The starting design was a helical minibinder of 92 residues, modelled against a bacterial cold-shock protein. All structures and binding effects described here were computed, not measured.

Target: MPTGTVKWFDHAKGYGFIHPDDGSADLFAHFSSIVETTDARPLARDDHVQYEVGPGKKGPQANTISVIG

Starting design: SELEERLKQRKILLKIYKDLKDFIKKNGLKAAKSRIRNIIKELPKSMKGQREVLESILNSKDDDKAISIAKNMVEFLKIWISRLKEKIKALQ

Predicted starting complex, target first:
């Protein structure tokens, strides 16, 4: 299951980017794709996440995003 | 019980962001800053993400950006509340 670190998240736009742990290209992440968390917060810089990679309008994006640490 | 506690927490946050959005729309961000600072002060330290969102609202360059952040949090929390309710129902 892919994992990565949140590079940044813009709360006014509701999206940001994840830097994959495997060193592949950064992935677009929209807040509507966050599906499981132990708290009520959106993504924050340096959050460790797991996700699925899927197609997006601007290239691959992160789906089913869960904060793991 | 853990899921129910999360649901309670998210409903509280939803009300905070809805009220803040409406207050800023009516009165402007400048009028809301002390209210935002008080909310930040009362947050548990474990709520790093909520603090970052509230600080983003506080430091917004204009009312529209502040309103957009609050609006996005309302939408985000509504999605999570719906999902938590389904999870709780599935366990019953």
């Amino acid at each position: 299951m892919p994992t990565g670190t949140v590079k940044w998240f813009d709360h006014a736009k509701g999206y940001g980017f994840i830097h994959p742990d495997d060193g592949s290209a950064d992935l677009f992440a929209h807040f509507s794709s966050i599906v499981e968390t132990t708290d009520a917060r959106p993504l924050a810089r340096d959050d460790h996440v797991q996700y699925e990679v899927g197609p997006g309008k601007k290239g691959p994006q992160a789906n089913t995003i869960s904060v793991i640490g | 019980s853990e899921l129910e506690e999360r649901l309670k927490q998210r409903k509280i946050l939803l009300k905070i962001y809805k009220d803040l959005k409406d207050f800023i729309k009516k009165n402007g961000l400048k009028a809301a800053k002390s209210r935002i600072r008080n909310i930040i002060k009362e947050l548990p330290k474990s709520m790093k993400g909520q603090r970052e969102v509230l600080e983003s609202i506080l430091n917004s360059k204009d009312d529209d950006k502040a309103i957009s952040i609050a609006k996005n949090m309302v939408e985000f929390l509504k999605i999570w509340i719906s999902r938590l309710k389904e999870k709780i129902k599935a366990l019953q």

The binder's fourth helix made most of the contacts, running from the target's H11 and A12, past F31 and S32, to the loop spanning I34 to P42. Its first and third helices both reached target A40.

The first mutant carried Q50N and K65E. Binder Q50, in helix 3, had hydrogen-bonded to the backbone of target A40, while K65, in helix 4, lay against A12. Predicted affinity was higher, and this became the current lead. E65 only grazed A12, but N50 bonded to the backbones of both D39 and A40, suggesting that the shorter amide suited this loop.

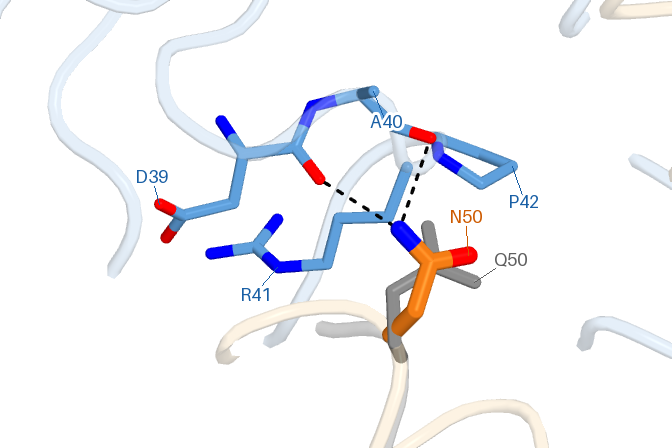
Q50N beside target D39, A40, R41 and P42, with the old side chain gray, the new one orange and target residues blue. These views use one predicted model apiece and draw its polar contacts as dashes; the text counts only contacts that most of the models share.

Next came L13G in helix 1, where the leucine had brushed target A40, and I69L in helix 4, where the isoleucine rested on H11 and A12. The pair was expected to hurt and was dropped. L69 kept its partners, but G13 had no stable contact and binder N50 lost both hydrogen bonds. Glycine may have loosened the supporting helix.

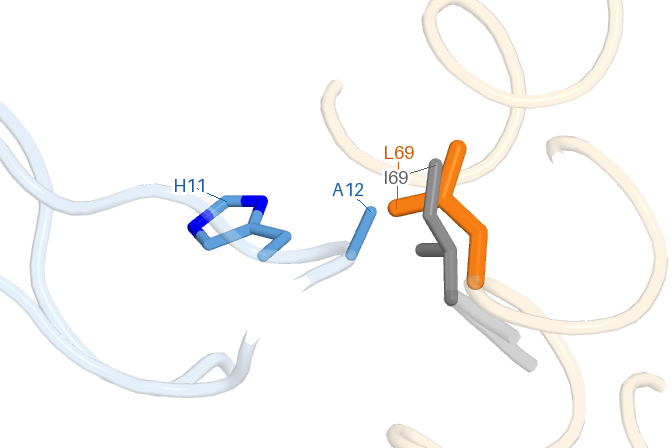
I69L beside target H11 and A12.

E65H and F76R replaced a marginal contact with target A12 and a ring nestled among F31, I34, R41 and P42. This mutant was predicted to bind worse and was set aside. It could not be placed reliably on the target, perhaps because arginine brought a charge into a largely nonpolar patch.

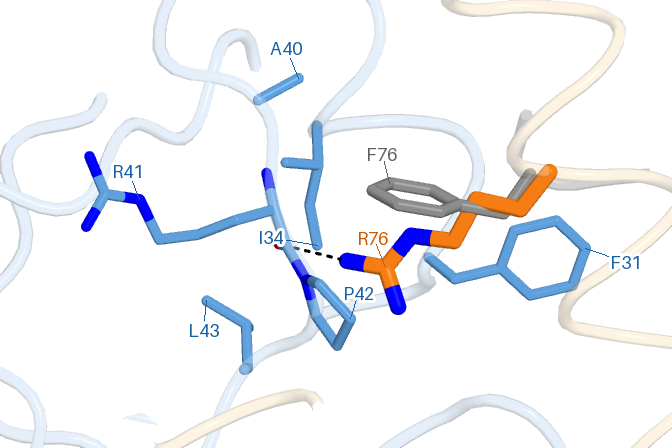
F76R with target F31, I34, R41 and P42.

I69V, F76L and I79M all fell in helix 4, whose old side chains had covered the target's H11 and A12, the F31–P42 patch, and F31 and S32, respectively. Predicted affinity was far higher, and all three entered the current lead. V69 and M79 kept those partners, while L76 touched just F31 and P42. Binder R10 and W80 gained backbone hydrogen bonds to T37 and I34, and V53 reached P42. Smaller side chains may have let the helix settle better, although no substitution was tested alone.

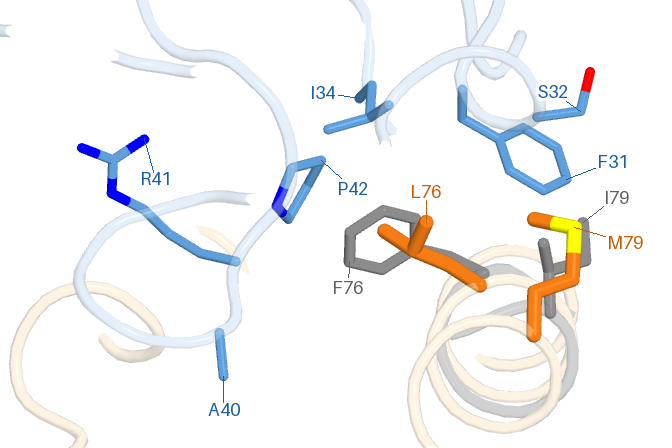
F76L and I79M with target F31, S32, I34 and P42.

In helix 3, V53P changed the residue lying on target P42; in helix 4, R83Q changed one skimming V35. The combination was expected to hurt and was discarded. P53 met H11 instead, Q83 scarcely reached E36, and the binder lost hydrogen bonds to D39 and V35. Proline could have distorted the helix that also carried N50.

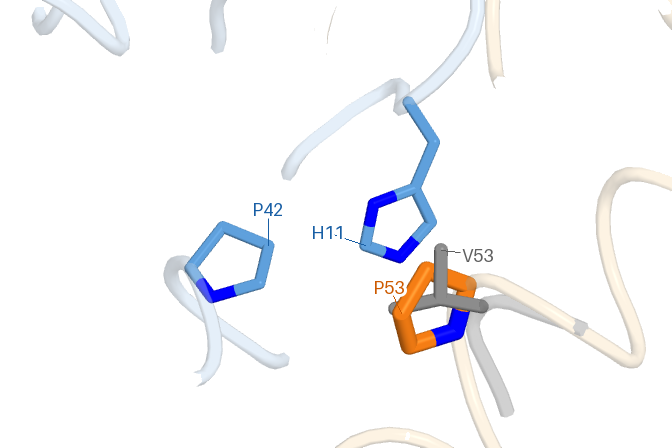
V53P near target H11 and P42.

S56E altered a helix 3 serine resting on target H11, and R83I again replaced the arginine near V35. Predicted affinity was lower, so neither was kept. E56 hydrogen-bonded to H11 and I83 packed against V35, but binder E65 left A12 and W80 lost its bond to V35. The local gains apparently did not offset the disturbance elsewhere.

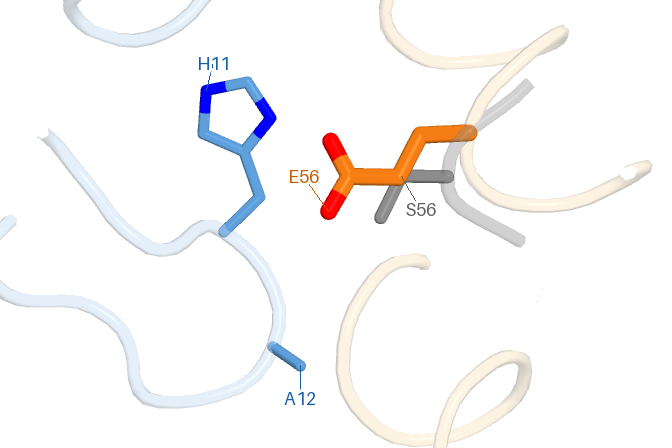
S56E beside target H11 and A12.

N72K and E75Q changed two helix 4 residues on target F31, the asparagine also bonding to the backbones of H11 and A12. Predicted binding was essentially unchanged, and the current lead stood. K72 retained the A12 bond and reached G14, both new residues still touched F31, and binder K87 paired with E36. These gains may have balanced the lost H11 bond and lost packing on A12, S32 and I34.

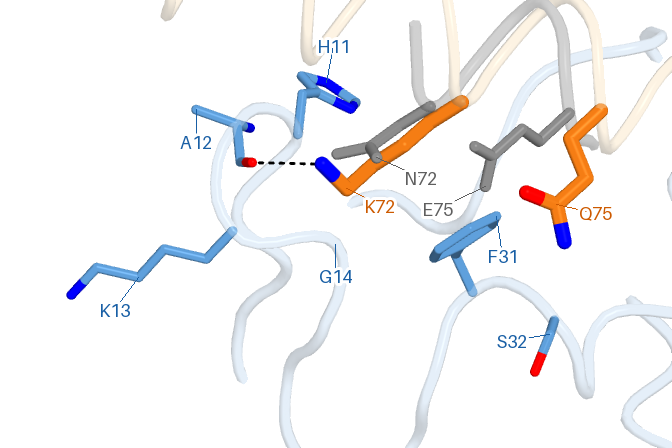
N72K and E75Q with target H11, A12, G14 and F31.

The following mutant combined R10K with E65D. In helix 1, R10 had bonded to the backbone of target T37 and leaned on A40, while E65 now rested on A12. It was predicted to bind better and became the current lead. K10 gave up the T37 bond for a salt bridge with E36, and D65 stayed on A12. Binder Q9 gained a backbone bond to T38 and L84 reached E36, though W80 lost its V35 bond and R41 contact. Pairing with the acidic loop was a plausible source of the gain.

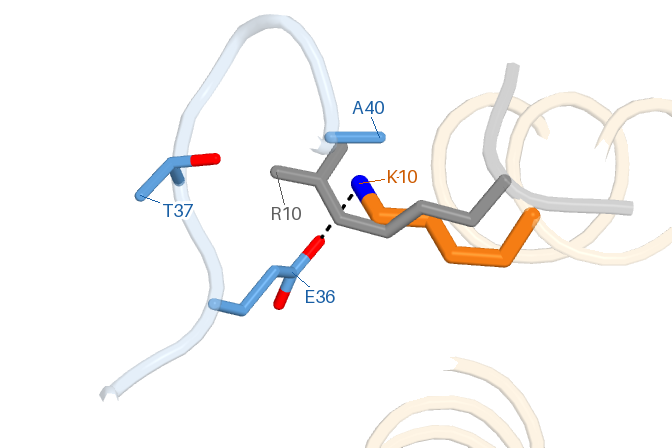
R10K with target E36, T37 and A40.

K10L replaced that lysine, which touched target E36 and A40, and G49W replaced a helix 3 glycine just within reach of D39 and R41. Predicted affinity was much lower, and both were rejected. W49 packed on R41 and L10 on A40, but the salt bridges from binder positions 6 and 10 to E36 vanished, as did the Q9 bond. Nonpolar packing seemed a poor exchange for this polar network.

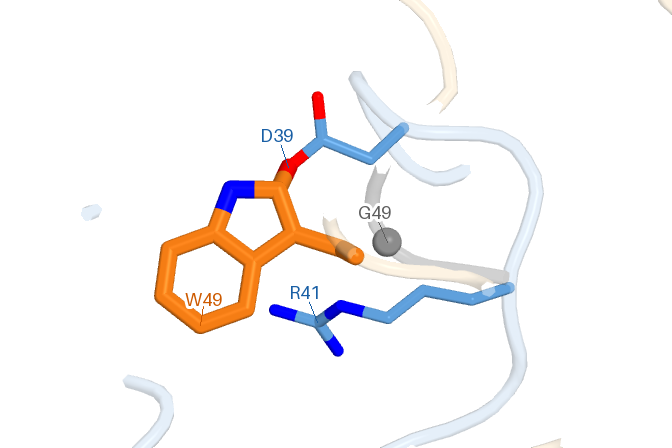
G49W beside target D39 and R41.

Q9F, D65F and S68W put aromatic rings in place of the glutamine bonded to target T38 and two small helix 4 residues against A12. They were expected to hurt greatly and were not retained. No dependable binding arrangement emerged, so crowding around A12 and loss of the T38 bond were only possible explanations.

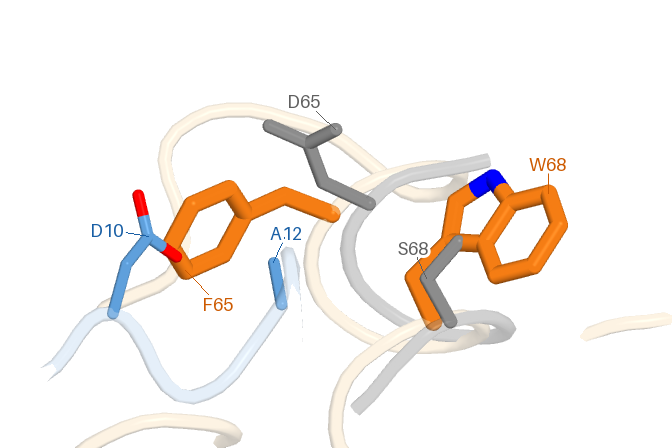
S68W and D65F near target D10 and A12.

R6S exchanged a helix 1 arginine salt-bridged to target E36, and V53L enlarged the valine on P42. Predicted to bind worse, this mutant was abandoned. L53 touched both H11 and P42, but S6 made no lasting contact, and binder Q9 and K10 let go of T38 and E36. The arginine had probably helped hold its neighbours against the loop.

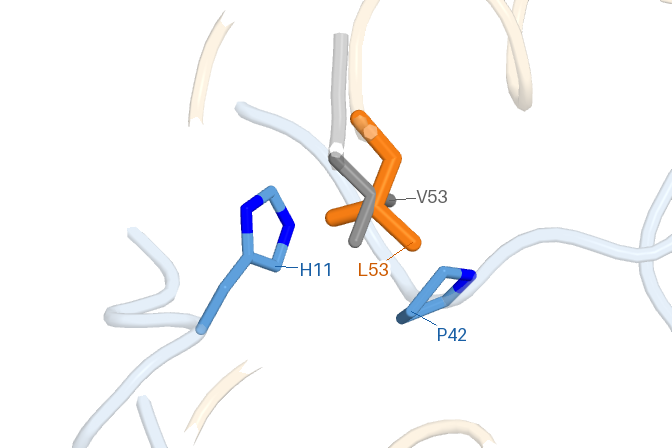
V53L with target H11 and P42.

Q9R, S46L and N72T changed the glutamine bonded to target T38, a loop serine close to T38 and D39, and the asparagine bonded to H11 and A12. Predicted affinity was lower, leaving the current lead in place. R9 and L46 hardly touched the target, T72 kept the A12 bond but not the H11 bond, and binder N50 lost D39. Weaker backbone recognition was a likely cause, despite a new K10 bond to T37.

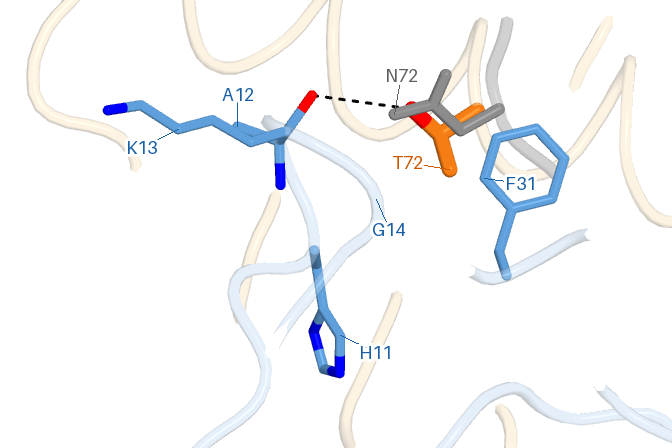
N72T with target H11, A12 and F31.

Another mutant joined R6Y, S68Y and W80L. R6 had paired with target E36, S68 had sat on A12, and W80, in helix 4, had bonded to the I34 backbone while covering I34, V35, E36 and A40. It was predicted to bind far worse and went no further. Y68 remained on A12, but Y6 had no stable partner, L80 reached only V35 and A40, and binder Q9 and K10 lost T38 and E36. The loop appeared to have lost its hold on two helices at once.

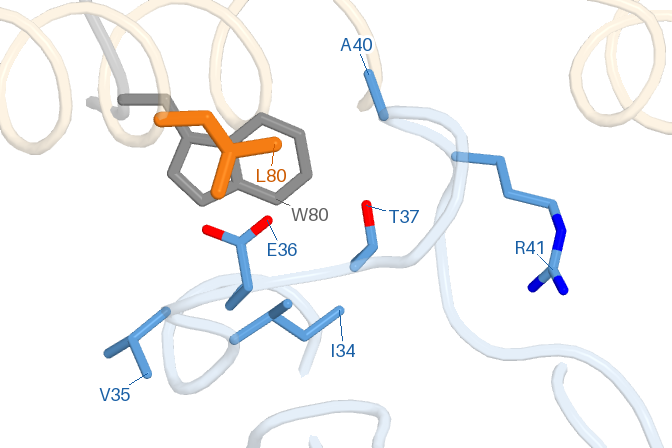
W80L with target I34, V35, E36 and A40.

M73A, E75M and L76Y affected helix 4 residues lying on target P42, on F31, and on both, respectively. The set was expected to hurt substantially and was dropped. A73 lost contact, whereas M75 and Y76 kept their partners. Binder R83 gained backbone bonds to S32 and I34, but Q9, N50 and D65 lost T38, D39 and A12. A gap at 73 and extra bulk at 76 may have shifted the binder.

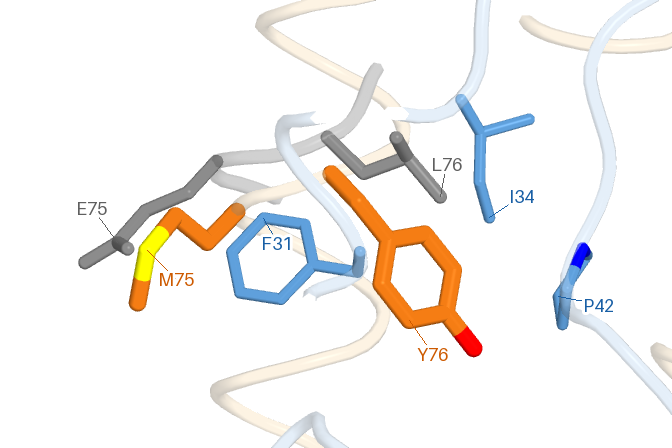
L76Y and E75M with target F31, I34 and P42.

E75M, at the glutamate on target F31, was then paired with R83D, at an arginine lightly touching S32 and I34. Predicted affinity was lower, and neither was adopted. M75 still met F31, while D83 had no stable contact. The contacts explained little, though repulsion between aspartate and the acidic target loop was conceivable.

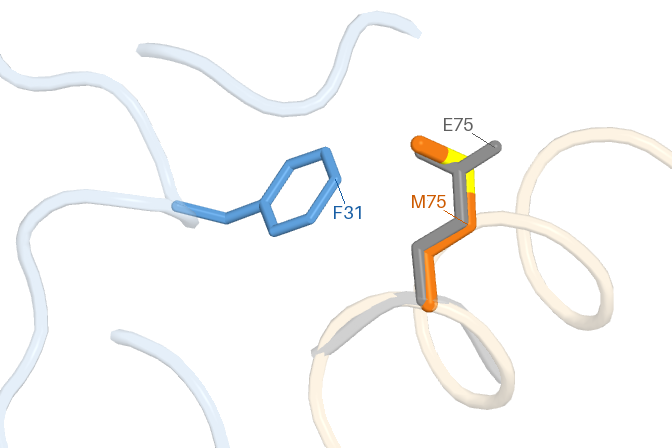
E75M beside target F31.

S68L and W80Y replaced the serine on target A12 and the tryptophan spread across I34, V35, E36 and A40. This mutant was predicted to bind much worse and was not kept. L68 only brushed A12, and Y80 bonded to the backbone of R41 instead of I34. Binder positions 10, 80 and 84 no longer packed on E36, and Q9 lost T38. Tyrosine may have held the loop differently, although the leucine could also have contributed.

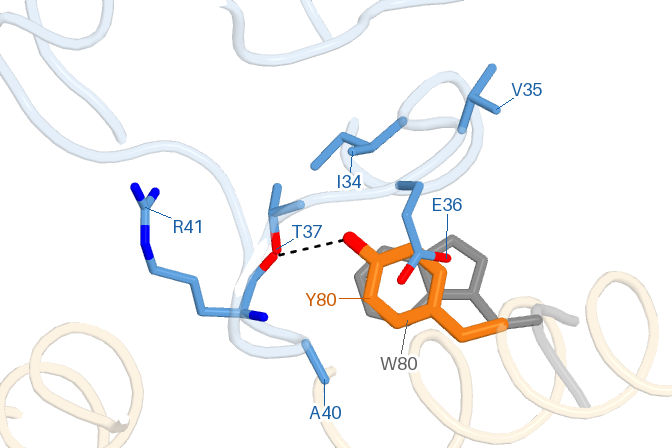
W80Y with target I34, V35, E36, A40 and R41.

The best design overall carried R10K, Q50N, K65D, I69V, F76L and I79M. It was predicted to bind far better than the starting design, with a confidently modelled interface.

Final design: SELEERLKQKKILLKIYKDLKDFIKKNGLKAAKSRIRNIIKELPKSMKGNREVLESILNSKDDDDAISVAKNMVELLKMWISRLKEKIKALQ

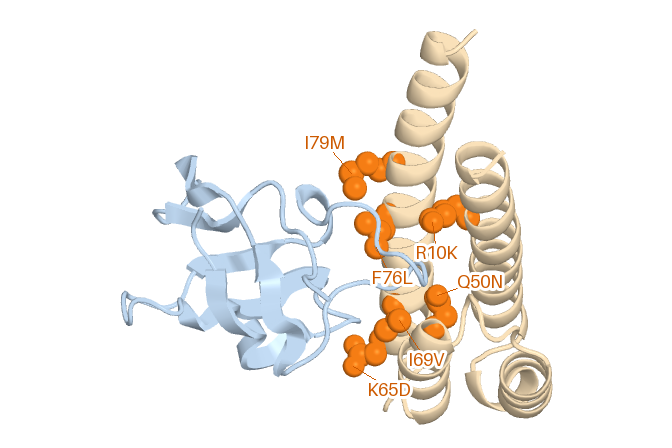
The final complex, with the target pale blue, the binder pale orange and side chains differing from the start as orange spheres.

Because substitutions were always tested in groups, the preferences at single positions remained inferences. Along the target's acidic loop, the predictions favored basic R6 and K10 opposite E36, with the amides of Q9 and N50 bonding to the backbone from T38 to A40. They favored tryptophan at binder position 80, able both to bond to I34 and to cover the loop. Over target F31, S32 and P42, they favored moderate nonpolar side chains: V53, M73, L76 and M79. Around target H11 and A12, compact residues fared best, namely acidic D65, S68 and V69, with N72 bonding to the backbone, although lysine was tolerated there alongside E75Q. The predictions disfavored mutants with bulky residues at 65 or 68, arginine or tyrosine at 76, glycine or proline introduced into helices, or replacements for R83, and those that traded away the E36 salt bridges or W80.